Scientist: The target is a putative anti-sigma factor antagonist from Ilumatobacter.

Target sequence: MREPSGQLDLEIVVRGEIGHPRAELRVAGEFDRLQVGRFDKAATALSEAIEQLTVDLSRTTIIDSAALGSLVRLRHALDRRGCTLRVVVATPFQETVLRVSGLFDFLGVEVGDRP

Starting minibinder: MDERFRERMERFLARLRERAEERFREGRLSERQLERIRERIARLGEASERPDSEEQRERFQERFMGDPDAFLEMLIERFRGEDR

A model of the two together, with the target as the first chain:
């Protein structure tokens, strides 16, 4: 029996014009070591047929090193397929973590203003 | 106050350096990867001395310092391909 250790909520939005498909993967809740498998599967499935994937972390409450590693692996995978990665953050903590980790430019991070 | 955070940060950074050097000795990192990782560890140490909010320090300690190997693996992956 597997015990739940946290909640990750993933919402997929497919957008874009004909011939320029894009997707947004909205991440909410706890994005940590126990949840990276779910994230990896969703992101991989989306990346096969799109030219840009946006990962929106603005509603993420927890993020750890395993989650950051998952985003890094995703960037490498998307580069091989010619798919652009954008990562959206909304809190000073999220921004600081990505900057001090050296990932801000690498992941194409944008600081969002969330209505 | 900040002294406990600094002590934990110093131990965290020391573990990152030690583990990175072990990977290099095992032939699992190139010299360029090791240098890039060392630079990032140094910049992390410098950033930790800035007057950040207490909340940011506590969240970083809670989420990252307890698993230095995972943080290092993320850094190794970040610099994969730097030898191209």
């Amino acid at each position: 029996m597997r015990e739940p250790s946290g909640q990750l909520d993933l919402e997929i939005v497919v957008r874009g014009e004909i011939g320029h498909p894009r997707a947004e993967l909205r991440v909410a809740g706890e994005f940590d070591r126990l949840q990276v498998g779910r994230f990896d599967k969703a992101a991989t499935a989306l990346s096969e047929a799109i030219e840009q994937l946006t990962v929106d972390l603005s509603r993420t409450t927890i993020i750890d090193s395993a989650a950051l590693g998952s985003l890094v692996r995703l960037r490498h995978a998307l580069d091989r397929r010619g798919c652009t990665l954008r990562v959206v953050v909304a809190t000073p903590f999220q921004e600081t973590v990505l900057r001090v980790s050296g990932l801000f430019d690498f992941l194409g991070v944008e600081v969002g203003d969330r209505p | 106050m900040d002294e406990r955070f600094r002590e934990r940060m110093e131990r965290f950074l020391a573990r990152l350096r030690e583990r990175a050097e072990e990977r290099f000795r095992e032939g699992r990192l190139s010299e360029r990867q090791l240098e890039r990782i060392r630079e990032r560890i140094a910049r992390l140490g410098e950033a930790s001395e800035r007057p950040d909010s207490e909340e940011q320090r506590e969240r970083f300690q809670e989420r990252f310092m307890g698993d230095p190997d995972a943080f290092l693996e993320m850094l190794i992956e970040r610099f994969r391909g730097e030898d191209r």

Colleague: All structures and outcomes here come from computation, with no binding measured.

Scientist: The first step is p.Met74Arg, in the binder's fourth helix, where methionine rests against the target's Leu68, Gly69, Val72 and Leu103. What happens?

Colleague: The calculation strongly disfavors it and cannot place the binder with confidence. This greasy patch probably offers a charged group little compensation for leaving water.

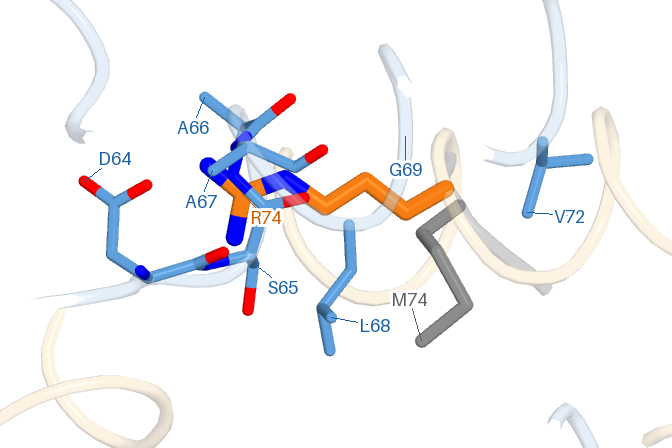
p.Met74Arg overlaid on the earlier pose near target Leu68, Gly69 and Val72, with the old side chain gray, the new one orange and target residues blue. These views use one predicted model apiece and draw its polar contacts as dashes; the discussion ignores those that don't recur across predictions.

Scientist: And p.Phe60Leu + p.Met74Ser? Phe60, in the third helix, only grazes target Phe93, while Met74 covers that patch.

Colleague: The pair is expected to hurt badly, again leaving no reliable pose. Small, polar serine may leave the patch uncovered, though the leucine could share the blame.

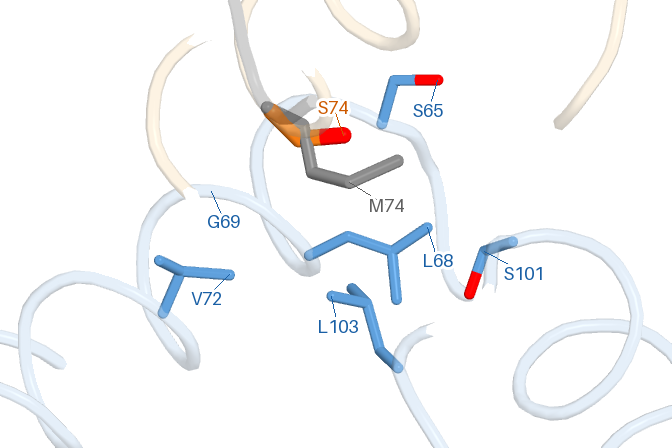
p.Met74Ser beside target Leu68, Gly69, Val72 and Leu103.

Scientist: In the second helix, Leu44 leans on target Val100. What about p.Leu44Trp?

Colleague: It is disfavored. Tryptophan reaches target Val100 and Ser101 and hydrogen-bonds to the Val100 backbone, while binder Gln56 gains contact with target Phe93. Those gains don't explain the result; perhaps the ring is too bulky.

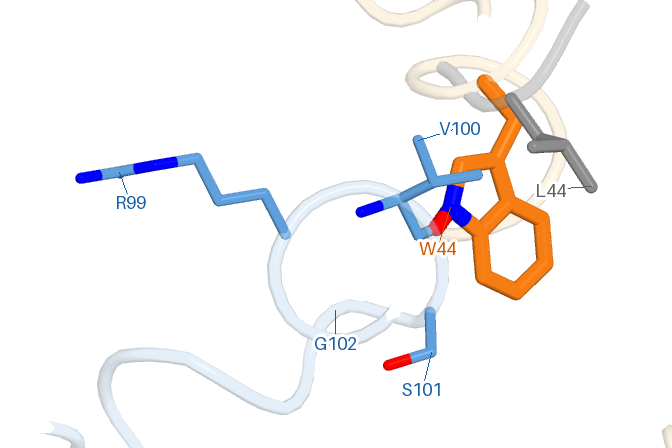
p.Leu44Trp beside target Val100 and Ser101.

Scientist: Arg40, in the same helix, lies against target Gly102. How does p.Arg40Glu fare?

Colleague: It is expected to hurt. Glutamate only brushes target Ser101 and Gly102, and binder Glu77 stops packing against target His76. Arginine's reach and hydrogen-bond donors may suit this exposed backbone better.

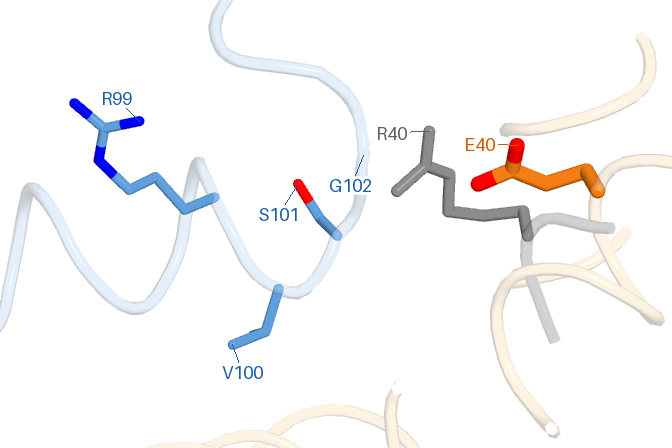
p.Arg40Glu beside target Ser101 and Gly102.

Scientist: Next is p.Arg15Glu + p.Arg50Pro, in the first and second helices. Neither arginine has a lasting target contact.

Colleague: The calculation favors the pair, which becomes the template, the design that further replacements build on. Glu15 stays clear, Pro50 meets target Thr96, and binder Gln56 settles against target Phe93. Local repacking or reduced positive charge could help, but neither replacement can be credited alone.

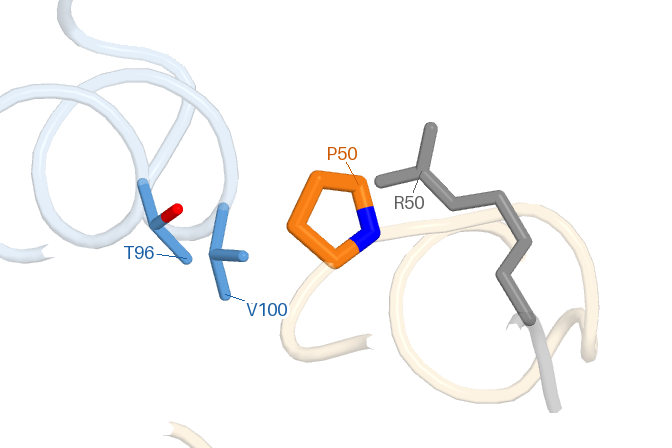
p.Arg50Pro near target Thr96 and Val100, with the old binder overlaid on the new pose.

Scientist: What about p.Arg63Lys + p.Ala70Ser? Arg63, in the third helix, rests on target Ile62; Ala70, in the fourth, skims target Arg33 and Ser65.

Colleague: The prediction hardly moves, so the template stays. Lysine keeps Ile62 and adds target Asp64, while serine remains marginal. Preserving charge at one site and small size at the other probably disturbs little.

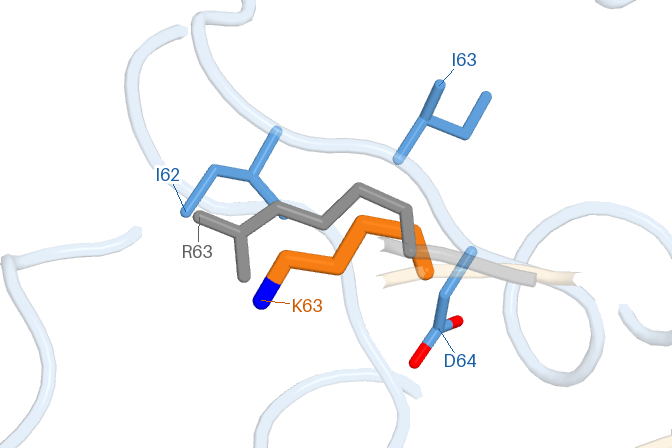
p.Arg63Lys beside target Ile62 and Asp64.

Scientist: And p.Ala70Glu, where alanine makes those same light contacts?

Colleague: That is heavily disfavored. Glutamate forms a salt bridge with target Arg33 and packs against Ser65 and Ala66. Binder Arg63 also pairs with target Asp32, while binder Arg59 leaves target Phe93. The contacts don't account for so large a loss, though a longer side chain might shift the binder's seating.

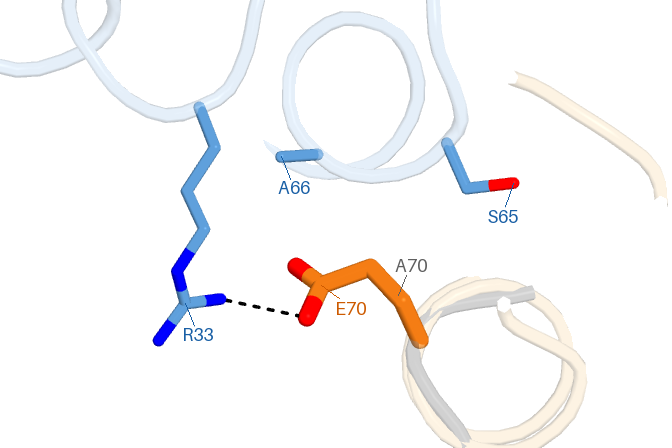
p.Ala70Glu beside target Arg33, Ser65 and Ala66.

Scientist: Now p.Arg40Trp + p.Glu77Asp. In this template, Arg40 touches target Gly102 and hydrogen-bonds to the Val100 backbone. Glu77, in the fourth helix, lies along target Val72, Arg73 and His76, with a backbone hydrogen bond to His76.

Colleague: Together they are expected to hurt. Tryptophan covers target Ser101 and Gly102 but loses the hydrogen bond. Aspartate keeps the backbone bond and forms a salt bridge with target Arg73, but no longer packs against Val72 or His76. Binder Pro51 gains target Thr96. The losses at either replaced position could be responsible.

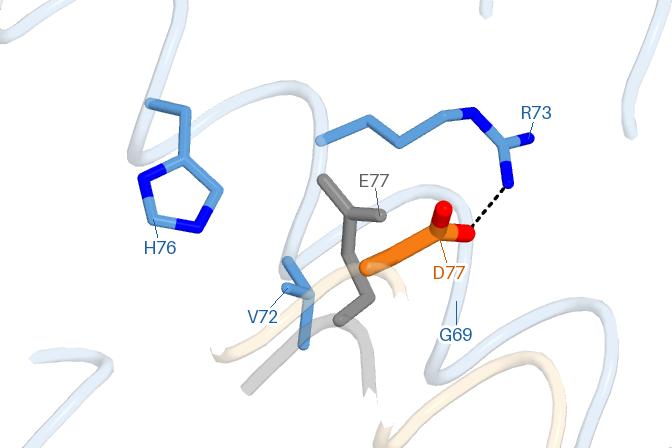
p.Glu77Asp beside target Val72, Arg73 and His76.

Scientist: Arg78, also in the fourth helix, sits against target Leu103 and Phe106. What does p.Arg78Leu do?

Colleague: The calculation disfavors it. Leucine touches the same two residues, so the contacts give no clear reason. Arginine may be able to lay its long stem on them while keeping its charge in water.

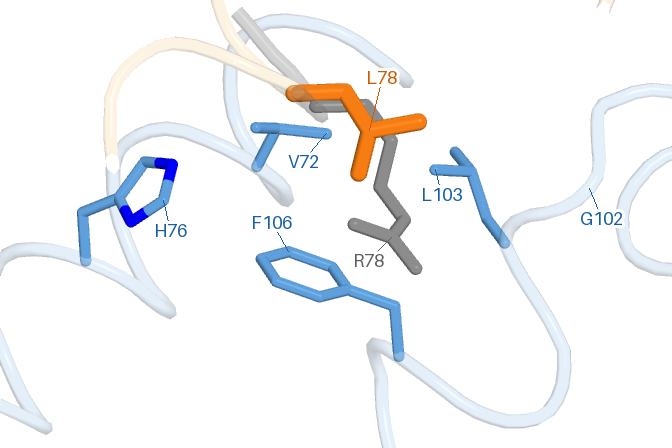
p.Arg78Leu beside target Leu103 and Phe106.

Scientist: Pro51, in the loop after the second helix, lightly touches target Thr96 and Val100. How about p.Pro51Leu?

Colleague: This is expected to help, and it joins the template. Leucine packs against target Phe93 and Thr96, plausibly covering nonpolar surface beyond proline's reach.

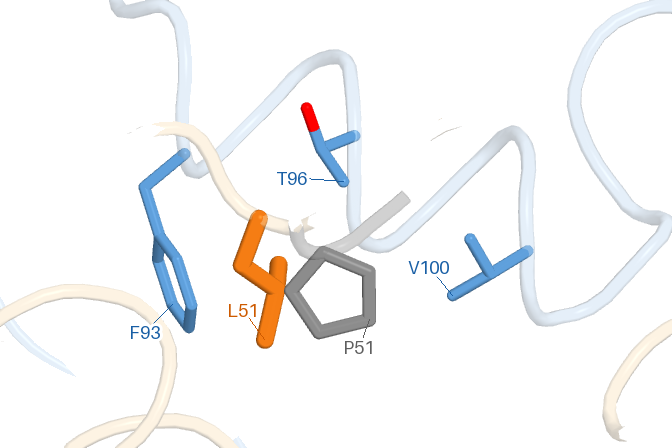
p.Pro51Leu beside target Phe93, Thr96 and Val100.

Scientist: Then p.Phe64Thr, in the third helix. The ring nestles among target Ile63, Asp64, Ser65, Leu68 and Val97.

Colleague: It is strongly disfavored. Threonine hydrogen-bonds to the target's Ile63 backbone and, through its own backbone, to target Ser65. Binder Arg63 gains a salt bridge with target Glu30, and binder Ala70 meets Ser65. These additions apparently cannot make up for the ring's broad packing.

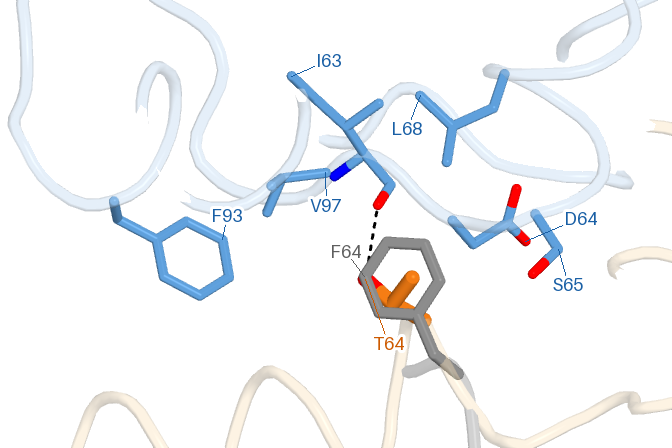
p.Phe64Thr beside target Ile63, Ser65, Leu68 and Val97.

Scientist: What of p.Asp52Asn? This loop aspartate just grazes target Pro92.

Colleague: It is essentially neutral and isn't kept. Asparagine has no lasting contact, and binder Phe60 loses one with target Val100. The charge at this fringe position seems unimportant.

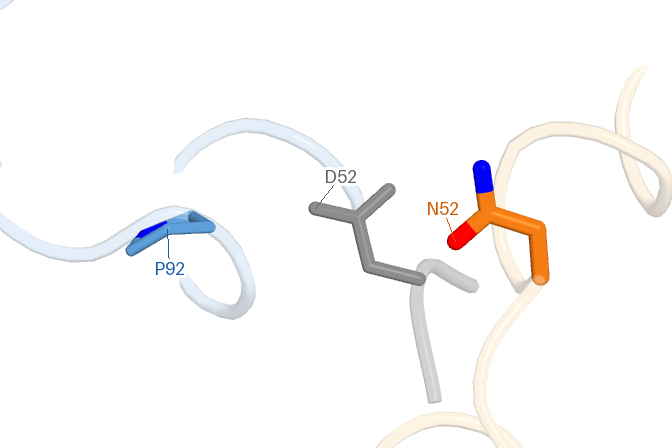
p.Asp52Asn near target Pro92.

Scientist: Asp67, in the loop before the fourth helix, makes a salt bridge with target Arg33. And p.Asp67Glu?

Colleague: The calculation has no real preference, so aspartate stays. Glutamate preserves the bridge, though binder Phe60 again leaves target Val100. Either acid seems able to reach the flexible arginine.

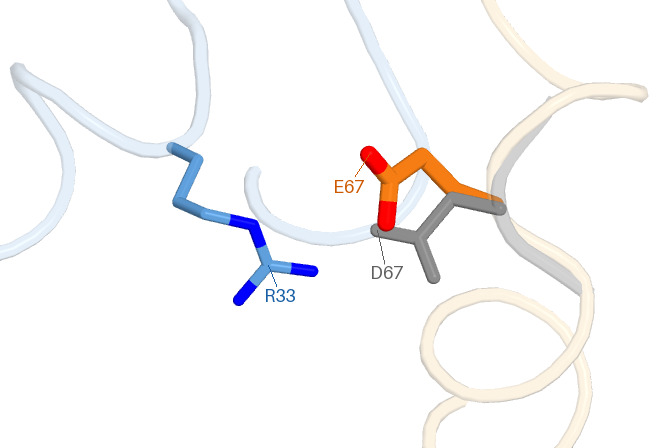
p.Asp67Glu beside target Arg33.

Scientist: Next, p.Leu51Ala, at the loop leucine that touches target Phe93 and Thr96.

Colleague: That is expected to hurt. Alanine loses Phe93 and scarcely reaches Thr96. As with proline, a compact side chain seems to cover too little.

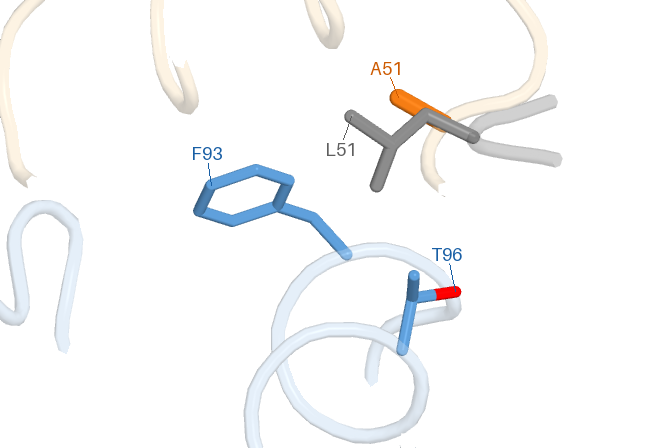
p.Leu51Ala near target Phe93 and Thr96.

Scientist: And p.Pro50Glu? In the current template, this second-helix proline has no persistent target contact.

Colleague: It is favored and carried forward. Glutamate packs against target Val100, and binder Phe64 gains target Phe93, while the binder's Phe60 and Glu77 stop packing against target Val100 and His76, respectively. Glutamate may suit the helix better, or be attracted to nearby target Arg99, although no salt bridge appears.

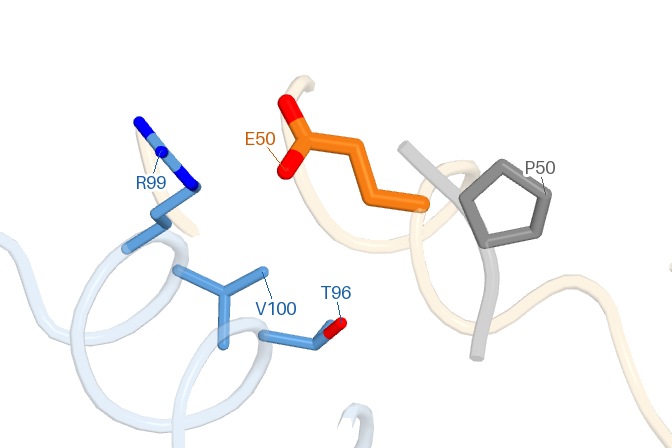
p.Pro50Glu beside target Thr96, Arg99 and Val100.

Scientist: What about p.Gln56Lys + p.Arg63Lys, both in the third helix? Gln56 rests on target Phe93 and hydrogen-bonds to Thr96; Arg63 touches target Ile62.

Colleague: Little changes, and the template stands. Lys56 keeps both interactions and adds packing against target Pro92 and Thr96, while Lys63 retains Ile62. Long side chains with polar tips probably do much the same job here.

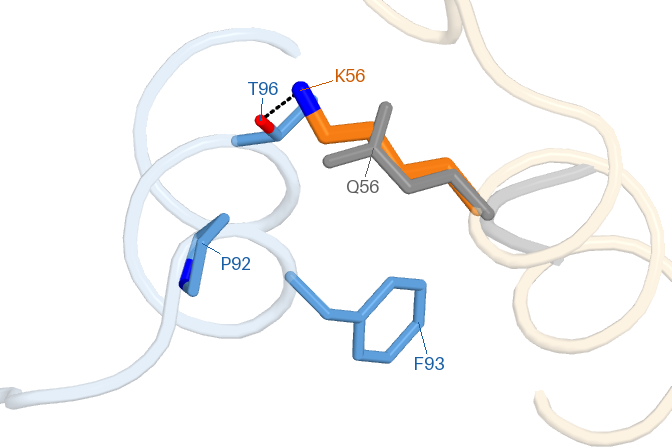
p.Gln56Lys beside target Pro92, Phe93 and Thr96.

Scientist: Then p.Ala47Glu + p.Gln56Asn. Ala47, in the second helix, touches target Val100, and Gln56 has its Phe93 contact and Thr96 bond.

Colleague: The pair comes out about level and isn't adopted. Glu47 keeps Val100; Asn56 keeps Phe93 but loses the bond. The binder's Leu51 and Phe71 gain target Phe93 and Ser101, respectively, while its Glu50 and Phe64 lose target Val100 and Phe93. The bond may be dispensable, or the shifts may cancel.

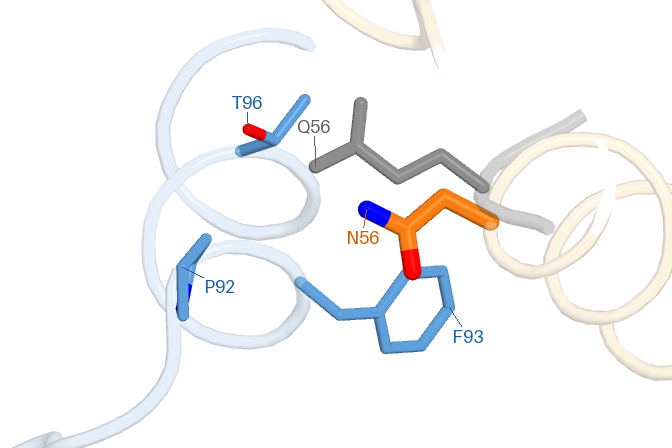
p.Gln56Asn beside target Phe93 and Thr96.

Scientist: Phe71, in the fourth helix, lies against target Ser65. How does p.Phe71His do?

Colleague: It is neither favored nor disfavored, so phenylalanine remains. Histidine keeps the contact and adds a hydrogen bond to Ser65, while binder Phe64 loses target Phe93. Either ring seems to suit this polar neighbor.

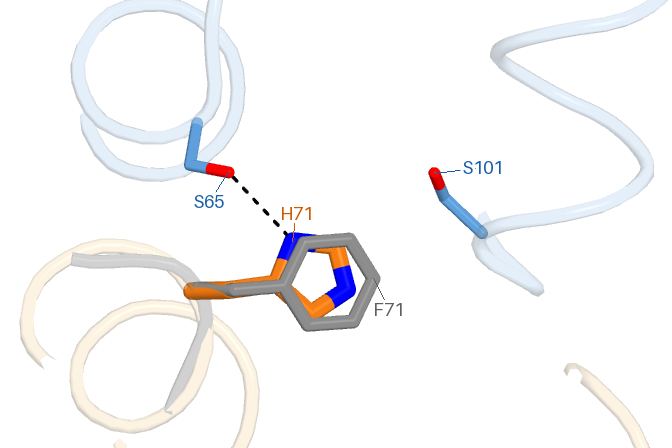
p.Phe71His near target Ser65 and Ser101.

Scientist: And p.Leu44Met, where leucine rests on target Val100?

Colleague: No appreciable change is expected, and leucine stays. Methionine holds Val100, though binder Glu50 loses it; the binder's Phe71 and Glu77 pick up target Ser101 and His76, respectively. A flexible, medium-sized side chain apparently fits where tryptophan does less well.

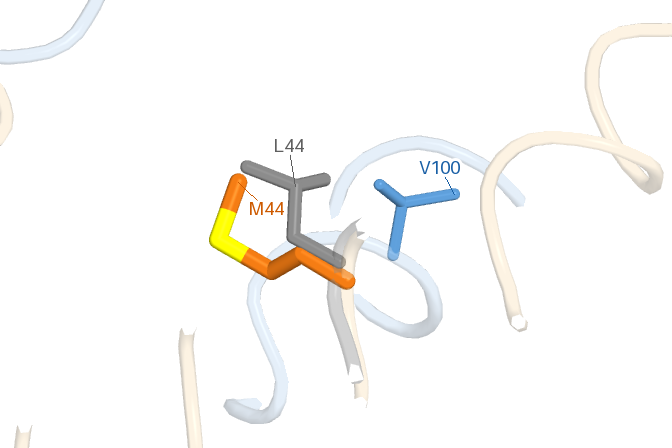
p.Leu44Met beside target Val100.

Scientist: Which design comes out best overall?

Colleague: The template carrying p.Arg15Glu + p.Arg50Glu + p.Pro51Leu relative to the start. The calculation favors it by a wide margin over the starting binder and models its interface confidently.

Its sequence is: MDERFRERMERFLAELRERAEERFREGRLSERQLERIRERIARLGEASEELDSEEQRERFQERFMGDPDAFLEMLIERFRGEDR

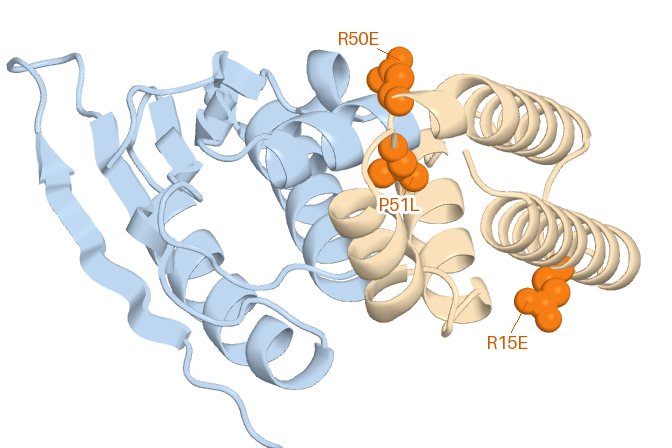
The whole final complex, with the target pale blue, the binder pale orange and side chains that differ from the start as orange spheres.

Scientist: So what does this target want from a binder?

Colleague: The predictions favor large hydrophobic side chains at two anchors: binder Phe64 against target Ile63, Leu68, Phe93 and Val97, and binder Met74 against target Leu68, Gly69 and Leu103. Around target Thr96 and Val100, they favor leucine at binder position 51, glutamate at 50, and leucine or methionine at 44.

At the edges, they favor keeping binder Arg40 by target Gly102 and binder Arg78 on target Leu103 and Phe106. Binder Glu77 along target Val72 and Arg73 looks worth keeping, though its evidence comes from a paired replacement. Binder positions 52, 56, 63, 67 and 71 tolerate similar side chains.

The predictions argue against charged or small polar residues at the anchors, tryptophan at 44, alanine at 51, and glutamate at 40 or 70. An extra salt bridge or hydrogen bond is no guarantee of better predicted binding, especially when it comes at the cost of packing.